# Mutating an antibody Fv against a Rhodospirillaceae cysteine methyltransferase

The site on this cysteine methyltransferase, from a Rhodospirillaceae bacterium, posed a problem of mixed charge. Arginines and aspartates alternated along a loop and its flanking helices, with few nonpolar side chains between them, so a binder had to accommodate both charges at close quarters.

Target sequence (possibly one domain of the protein): MAASEATAEKTPSRALEARIHQVTRQIPVGQVATYGQIALVAGSNTARRVGRAMAMLPMGSDVPWHRVINSQGKIAIRRDGGPNPEQTRRLRDEGVRLDRQGRVDLQAVAWPGPSLQWLEANGYDIEDLILRSQRKGRKGAWVNWKL

Starting Fv: VH: QVQLVQSGAEVKKPGSSVKVSCKASGYTFGRSQIHWVRQAPGQGLEWIGYILTATGRTEYNQKFKDKATITADESTNTAYMELSSLRSEDTAVYYCARAGYALKYWGQGTLVTVSS VL: DIQMTQSPSTLSASVGDRVTITCSASSSEGYIHWYQQKPGKAPKLLIYTDTKLHSGVPARFSGSGSGTEFTLTISSLQPDDFATYYCHQDGFRRETFGQGTKVEVK

Computed backbone of the complex, before any changes:
């Protein structure tokens, strides 16, 4: 019960996992999104499930997990405290600048989120997303809808 | 192959303005970070600022914040830098450069001469 | 503001000499890159990310350093290496160049 419940809390459902991957694929080369931003759009209650979905990707996946970073603008950190070298390499190859601590300038490279047109075309409930973004928008909105 | 070609030399009077162009080819312009760097005669390199062409966002060296305006036109693959209220100390060669992990590709430079 | 100070400002050397140029940063937020510039030409990238040799640059060039102290070394100076060298610290809101080191014929 307890171990199962803790594991289930962190692991996204197959349907949620697919939405997380789909949204993540929309991040353009040279831009980044936060785990919370992806969670908002995909309909995850927690950013941790987005992180888990990225960690569960098979080797060689074409999902651009390297473009997903934390709300402080930092990439994944290894156990030794250093920034993830593969994520660093991929971001730098795309022209994204990082400091020695693995921090990017979110103001320079943050993705505003998928277009409303794309969301509608892919079956997302626009009204629900707008309502949910308004609640999170007051606390740290990462989606900037441009009509 | 990546190329950055800048507009030609300019001779200007104090108080006027100049707009230098930097046309890119050989890569997708809309994913570029284009920097501007100046070099006064006999002096070193000095960073002015950059534009992220995908969004139009700019960052400037504080020294040039009120002097330089950096823009880009994605339809023509061209970045621009306008210098206003020119003074004789603005005489320099102005370079554009495309950044990746460093300033890898440079334009040929544009000499701007400000003389009374 | 980040300050980058190169030493020496001018260096006289002969072909075959080992040349060392240092770059001191007031803070160490970004990575250090090194450029070569010849008169009338745009700068050319040599070393990026502190130590990595740019494609096509001869192996006699190397970069080293950590913290706030960085070094460009030319192990055996060649005639093509007489030029001015600049260090550069990148940052996501600031880029700063050192003042340059001119390497000239002794």
């Amino acid at each position: 019960m307890a171990a199962s419940e803790a594991t289930a809390e962190k692991t996204p459902s197959r349907a949620l996992e697919a939405r997380i991957h789909q949204v993540t694929r929309q991040i353009p080369v040279g831009q980044v999104a936060t785990y919370g931003q992806i969670a908002l759009v995909a309909g995850s209650n927690t950013a941790r499930r987005v992180g888990r979905a990225m960690a569960m990707l098979p080797m060689g996946s074409d999902v651009p997990w390297h473009r997903v970073i934390n709300s402080q603008g930092k990439i994944a950190i290894r156990r030794d405290g250093g920034p993830n070298p593969e994520q660093t390499r991929r971001l730098r190859d795309e022209g994204v600048r990082l400091d020695r601590q693995g921090r990017v300038d979110l103001q320079a490279v943050a993705w505003p989120g998928p277009s409303l047109q794309w969301l509608e075309a892919n079956g997302y409930d626009i009204e629900d997303l707008i309502l949910r973004s308004q609640r999170k928008g007051r606390k740290g909105a990462w989606v900037n809808w441009k009509l | 192959q990546v190329q950055l070609v800048q507009s030609g030399a300019e001779v200007k009077k104090p108080g006027s303005s100049v707009k230098v162009s930097c046309k890119a080819s050989g890569y997708t312009f809309g994913r570029s970070q284009i920097h501007w760097v100046r070099q006064a005669p006999g002096q070193g390199l000095e960073w002015i600022g950059y534009i992220l062409t995908a969004t139009g966002r700019t960052e400037y060296n504080q020294k040039f914040k009120d002097k330089a305006t950096i823009t880009a036109d994605e339809s023509t693959n061209t970045a621009y830098m306008e210098l206003s209220s020119l003074r004789s100390e603005d005489t320099a060669v102005y370079y554009c450069a495309r950044a990746g992990y460093a300033l890898k590709y440079w334009g040929q430079g544009t000499l701007v001469t400000v003389s009374s | 503001d980040i300050q980058m100070t190169q030493s020496p400002s001018t260096l006289s050397a002969s072909v075959g000499d080992r040349v060392t140029i240092t770059c001191s940063a007031s803070s160490s937020e970004g990575y250090i890159h090194w450029y070569q510039q010849k008169p009338g030409k745009a700068p050319k990238l040599l070393i990026y990310t502190d130590t990595k040799l740019h494609s096509g640059v001869p192996a006699r060039f190397s970069g080293s350093g950590s913290g706030t102290e960085f070094t460009l070394t030319i192990s055996s100076l060649q005639p093509d290496d007489f030029a001015t060298y600049y260090c550069h610290q990148d940052g996501f809101r600031r880029e700063t160049f050192g003042q340059g080191t001119k390497v000239e014929v002794k």

Binder residues are marked HC (heavy chain) or LC (light chain), and unmarked residues belong to the target. Numbering is sequential along each chain rather than by an antibody scheme. All structures and outcomes were computed, and none was tested in the laboratory.

## Step 1. CDR-H1 and CDR-H3

HC p.Arg31Ser/p.Gly100Gln made predicted binding stronger than in the starting design. HC Arg31 had only grazed Val29, whereas the serine settled against it. HC Gly100 had scarcely reached Arg92, and the glutamine supplied a side chain that hydrogen-bonded to Asp93. HC Gln33 and HC His35 also gained hydrogen bonds to Arg97. Neither mutation could be credited alone, and the double mutant became the current lead.

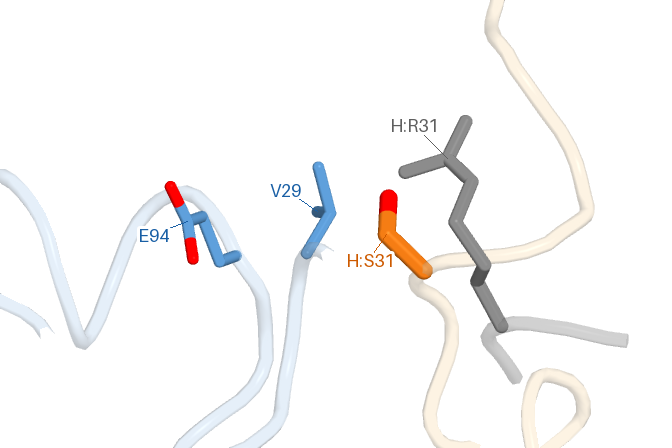
HC p.Arg31Ser beside Val29 and Glu94, with the old side chain gray, the new one orange and target residues blue. Each close-up shows one of several predicted models, with close polar atoms joined by dashes; only those that persist from model to model count as bonds in the text.

## Step 2. CDR-H2

Predicted affinity rose with HC p.Arg57Tyr. The arginine had hydrogen-bonded to the Gln107 backbone and rested on Ala108. Tyrosine also hydrogen-bonded to Gln107 and lay against both residues, suggesting that a broad, neutral ring suited this uncharged patch of helix. The mutation was carried forward.

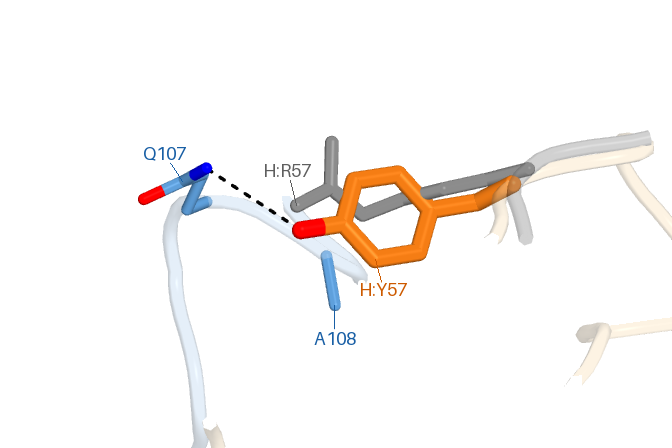
HC p.Arg57Tyr with Gln107 and Ala108.

## Step 3. CDR-L2

LC p.Asp50Ile was expected to hurt severely. The aspartate had formed a salt bridge with Arg100, a charge that isoleucine could not balance. The variant could not be placed reliably on the target, hinting that this ion pair anchored the complex. The current lead was kept.

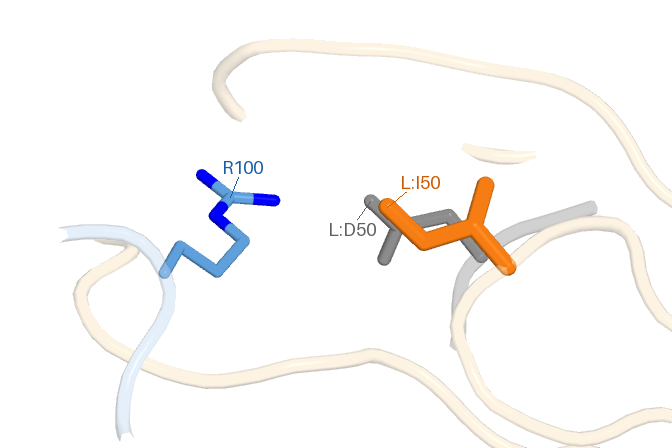
LC p.Asp50Ile with Arg100.

## Step 4. CDR-L1 and CDR-L3

LC p.Tyr31Phe/p.Arg93Lys left predicted binding about the same. Phenylalanine preserved the tyrosine's contacts with Asp99 and Arg100 and added Arg92. Lysine retained the Asp105 salt bridge and Gln107 hydrogen bond, although HC Tyr57 lost its own bond to Gln107. Keeping a ring and a positive charge apparently sufficed, but the pair was not adopted.

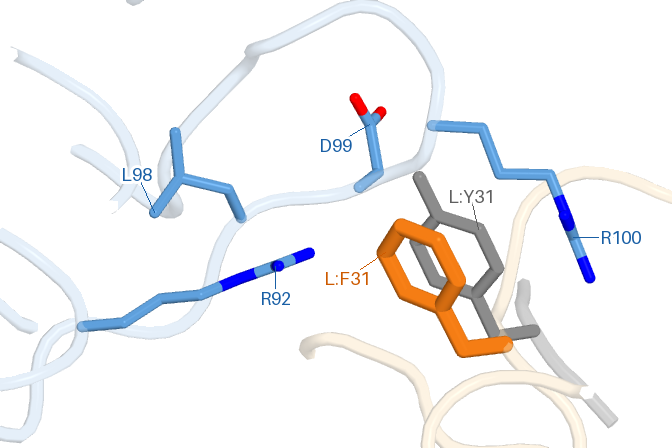
LC p.Tyr31Phe with Arg92, Leu98, Asp99 and Arg100.

## Step 5. CDR-L3

With LC p.Phe92Trp, predicted affinity fell. Tryptophan touched the same residues as phenylalanine: Asp99, Arg103, Val104 and Asp105. The larger ring may have fitted less comfortably, though the contacts gave no clear explanation. Phenylalanine stayed in the current lead.

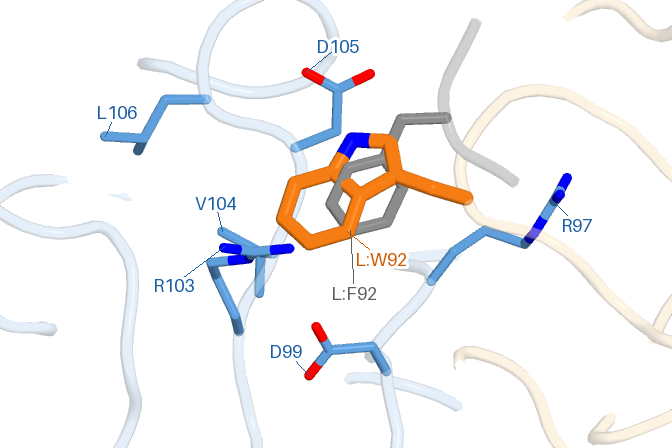
LC p.Phe92Trp among Arg97, Asp99 and Arg103 to Leu106.

## Step 6. CDR-H3

Predicted binding was weaker after HC p.Tyr101Arg. The tyrosine had lain against Arg92. Arginine did so too, but brought two positive charges together, and their repulsion probably accounted for the loss. The mutation was dropped.

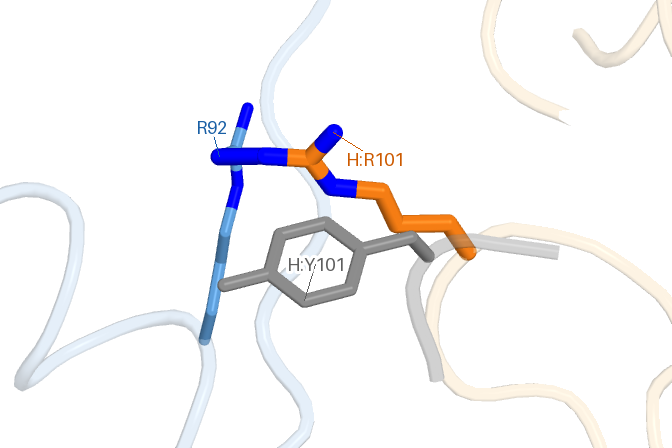
HC p.Tyr101Arg with Arg92.

## Step 7. CDR-L2

LC p.Asp50Ser caused a steep fall in predicted affinity. The salt bridge to Arg100 was removed, and no dependable binding arrangement emerged. Since small, polar serine fared as poorly as isoleucine, the missing negative charge was a likelier cause than bulk. Aspartate was retained.

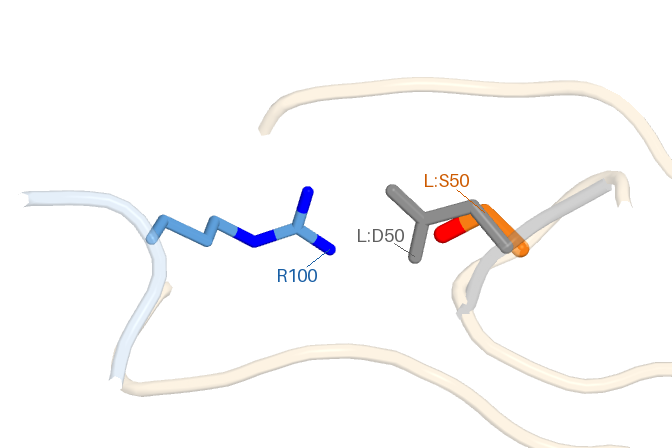
LC p.Asp50Ser with Arg100, the variant superimposed on the earlier design's pose.

## Step 8. CDR-H2

HC p.Tyr50Leu was expected to hurt. The tyrosine had merely brushed Asp105 and Ala108, while leucine made contact with Arg97. Neighbouring contacts shifted in both directions: HC Thr55 gained a hydrogen bond to the Ala108 backbone, and HC Tyr57 lost one to Gln107. The ring may have supported the surrounding loops, and it stayed in place.

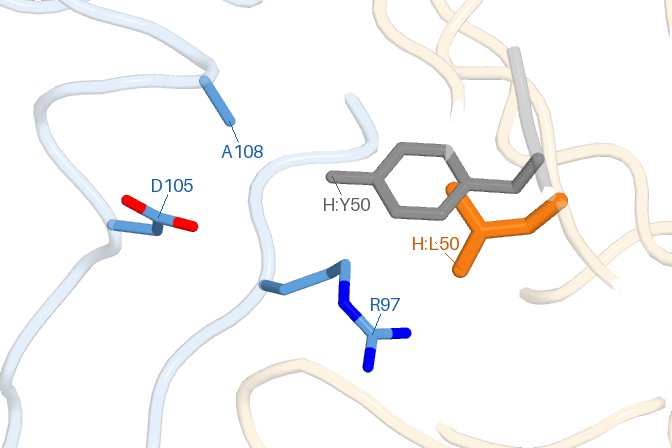
HC p.Tyr50Leu with Arg97, Asp105 and Ala108.

## Step 9. CDR-L3

LC p.Phe92Leu gave stronger predicted binding. Leucine kept the contacts with Asp99, Arg103 and Val104, gave up Asp105 and reached Arg97 and Leu98. LC Thr49 gained a hydrogen bond to Arg92, while the bond between HC Tyr57 and Gln107 disappeared. A compact, branched side chain seemed to nestle into the target's loop more easily than a large ring. This variant became the current lead.

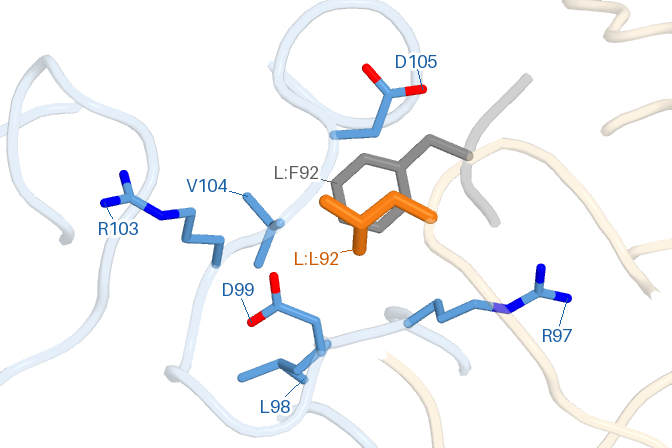
LC p.Phe92Leu against Arg97 to Asp99 and Arg103 to Asp105.

## Step 10. CDR-H3 and CDR-L2

The combination of HC p.Tyr101Glu and LC p.Thr49Glu lowered predicted affinity. LC Glu49 replaced the threonine's hydrogen bond to Arg92 with a salt bridge. HC Glu101, however, hardly touched Arg92, whereas the tyrosine had rested on it and hydrogen-bonded to Asp93. Acidic groups are costly to strip of water, and the new ion pair may not have repaid that cost. The two effects could not be separated, and neither mutation was kept.

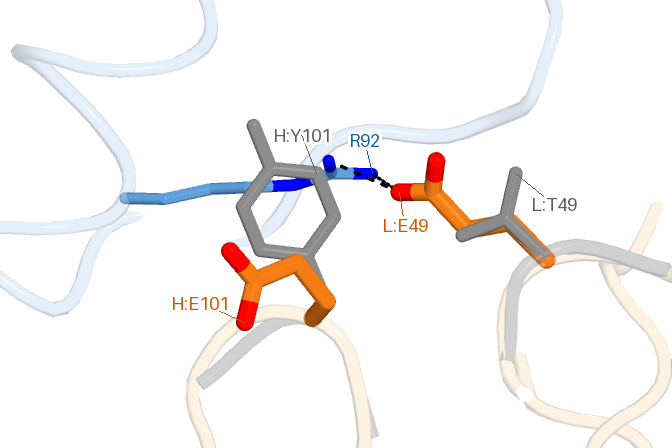
HC p.Tyr101Glu and LC p.Thr49Glu with Arg92, the old binder superimposed on the new pose.

## Step 11. CDR-L2 and CDR-L3

Predicted affinity was essentially unchanged by LC p.Lys52Thr/p.Leu92Phe. Neither residue at LC position 52 contacted the target consistently. The restored phenylalanine traded Leu98 for Asp105, and HC Tyr57 regained its bond to Gln107. This tempered the case for leucine from step 9, although the second mutation clouded the comparison. The current lead stood.

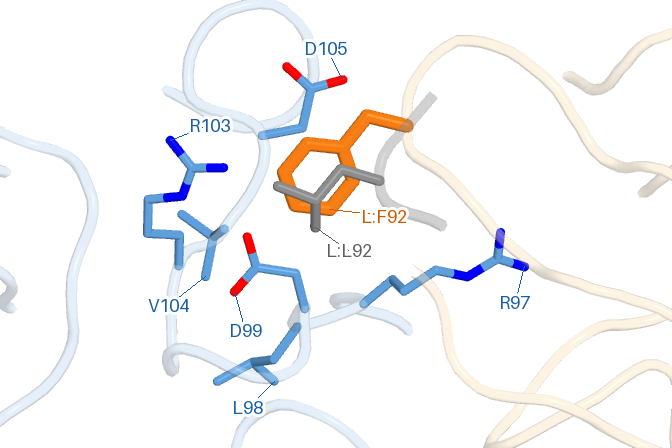
LC p.Leu92Phe against Arg97 to Asp99 and Arg103 to Asp105.

## Step 12. CDR-H3

HC p.Tyr101Ala was expected neither to help nor to hurt. The tyrosine's hydrogen bond to Asp93 vanished, but alanine still touched Arg92 and hydrogen-bonded to it through the main chain. HC Gln100 added bonds to Asp93 and Arg97. The ring thus appeared dispensable, and the earlier losses with arginine and glutamate may have reflected their charges. Tyrosine remained in the current lead.

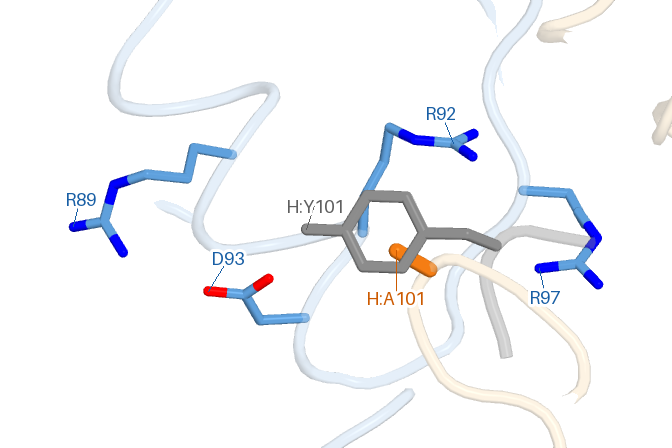
HC p.Tyr101Ala with Arg89, Arg92, Asp93 and Arg97.

## Step 13. CDR-H2 and CDR-L3

Predicted binding was much weaker with HC p.Glu59Pro and LC p.Asp90Leu together. Proline removed a negative charge from beside Asp105, seemingly a benefit, but could have strained the backbone. Leucine touched Arg97 as the aspartate had, without offering an opposite charge. Hydrogen bonds from HC Tyr101 to Asp93 and from LC Thr49 to Arg92 were also lost. Either mutation could have been responsible, and both were discarded.

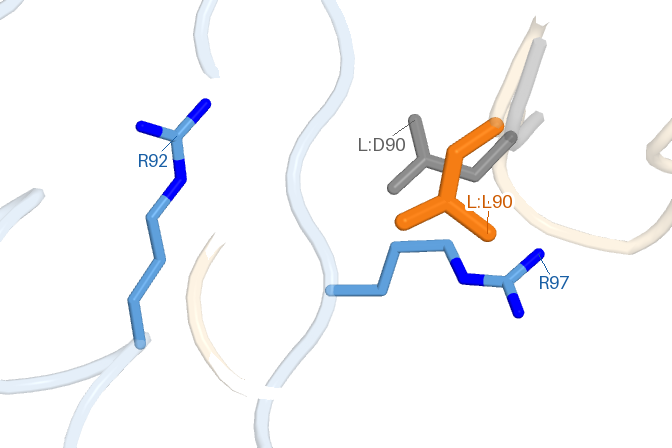
LC p.Asp90Leu with Arg92 and Arg97.

## Step 14. CDR-H2

Predicted affinity dropped sharply with HC p.Tyr57Asp. Tyrosine had covered Gln107 and Ala108, but the short aspartate reached only Ala108. It also added negative charge in the region of Asp105. Together with step 2, this suggested a preference for a large, uncharged side chain, and tyrosine was kept.

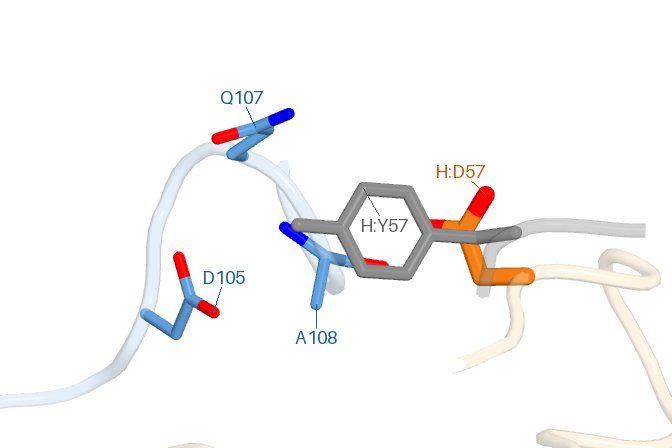
HC p.Tyr57Asp with Asp105, Gln107 and Ala108.

## Step 15. CDR-L1

LC p.Tyr31Asp weakened predicted binding. The aspartate formed salt bridges with Arg92 and Arg100, both of which had rested against the tyrosine ring, while hydrogen bonds to Arg92 and Asp93 were lost elsewhere. Given the tolerance of phenylalanine in step 4, these arginines apparently favoured an aromatic face here over a carboxylate. The mutation was not adopted.

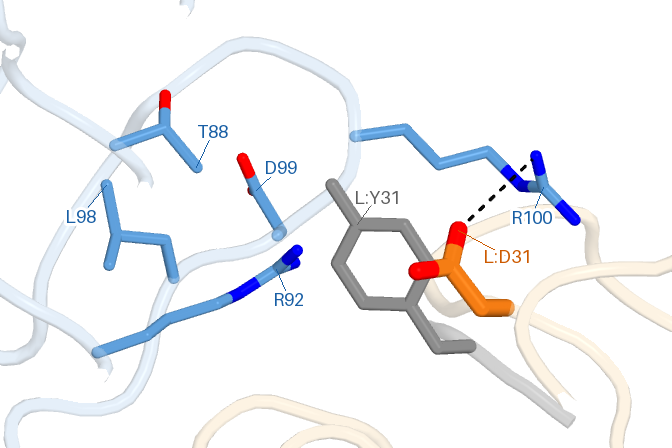
LC p.Tyr31Asp with Thr88, Arg92 and Leu98 to Arg100.

## Step 16. CDR-L3

LC p.Arg93Pro made little difference to predicted binding. The arginine's salt bridge to Asp105 and hydrogen bond to Gln107 gave way to a main-chain hydrogen bond with Arg97. HC Gln33 and HC Tyr50 also came to rest on Arg97, perhaps compensating. The Asp105 ion pair therefore seemed optional, even though lysine had preserved it. The current lead was unchanged.

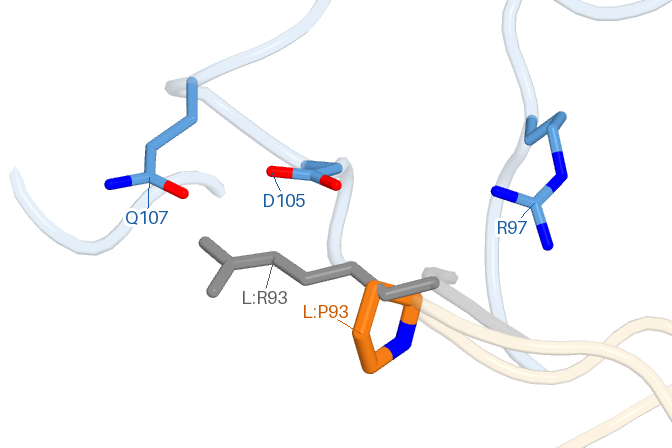
LC p.Arg93Pro with Arg97, Asp105 and Gln107.

## Step 17. CDR-H2 and CDR-L3

With HC p.Leu52Asn and LC p.Glu95Asp, predicted affinity held about level. The leucine had pressed against Ala108, whereas asparagine only skimmed Gly30, Ala108 and Val109. The shorter acid at LC position 95 maintained the salt bridge to Arg97, suggesting some latitude in length. The pair was not carried forward.

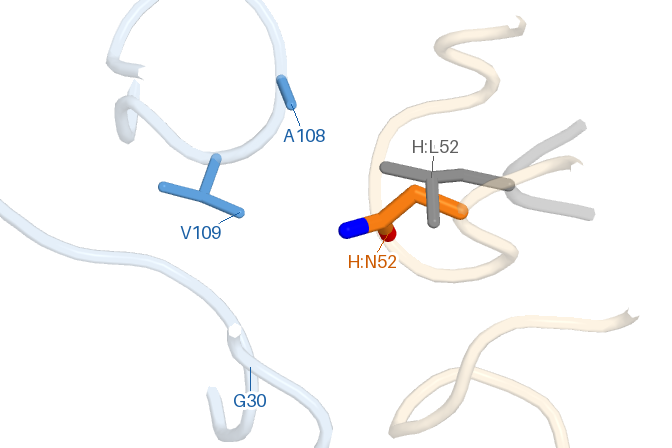
HC p.Leu52Asn with Gly30, Ala108 and Val109.

## The resulting design

The best design overall came from step 9 and carried HC p.Arg31Ser/p.Arg57Tyr/p.Gly100Gln and LC p.Phe92Leu. Its predicted binding was much stronger than that of the starting Fv, and its interface was modelled with moderate confidence.

Final Fv: VH: QVQLVQSGAEVKKPGSSVKVSCKASGYTFGSSQIHWVRQAPGQGLEWIGYILTATGYTEYNQKFKDKATITADESTNTAYMELSSLRSEDTAVYYCARAQYALKYWGQGTLVTVSS VL: DIQMTQSPSTLSASVGDRVTITCSASSSEGYIHWYQQKPGKAPKLLIYTDTKLHSGVPARFSGSGSGTEFTLTISSLQPDDFATYYCHQDGLRRETFGQGTKVEVK

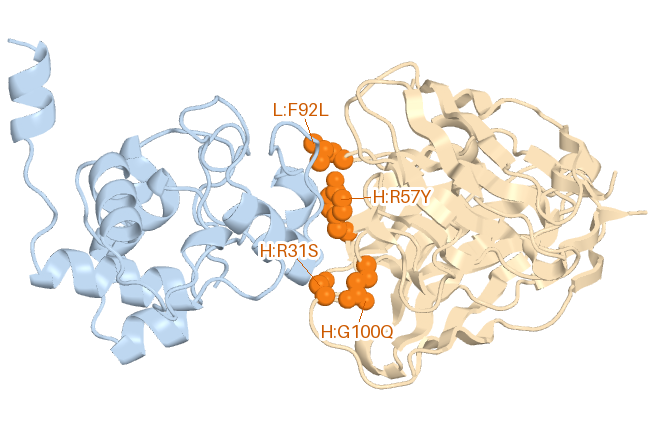
The final complex, with the target pale blue, the binder pale orange and side chains that differ from the start as orange spheres.

## What the predictions favoured at this site

The predictions most clearly favoured an acid at LC position 50 to pair with Arg100, which the CDR-L1 backbone also held. Arg97 was met by HC Gln33, HC His35, LC Asp90 and an acid at LC position 95, where either length was tolerated. Aromatic rings were preferred at HC position 57, over Gln107 and Ala108, and at LC position 31, against Arg92 and Arg100. LC position 92 suited a medium-sized hydrophobe, with leucine perhaps ahead of phenylalanine. HC Ser31 and HC Gln100 were supported only as a pair. HC position 101 accepted neutral residues large or small, and LC position 93 was permissive.

The predictions argued against removing the LC Asp50 charge, enlarging LC position 92 to tryptophan, exchanging HC Tyr50 for leucine, or placing a positive charge at HC position 101 beside Arg92. They also disfavoured trading interface tyrosines for acids, even where new salt bridges formed.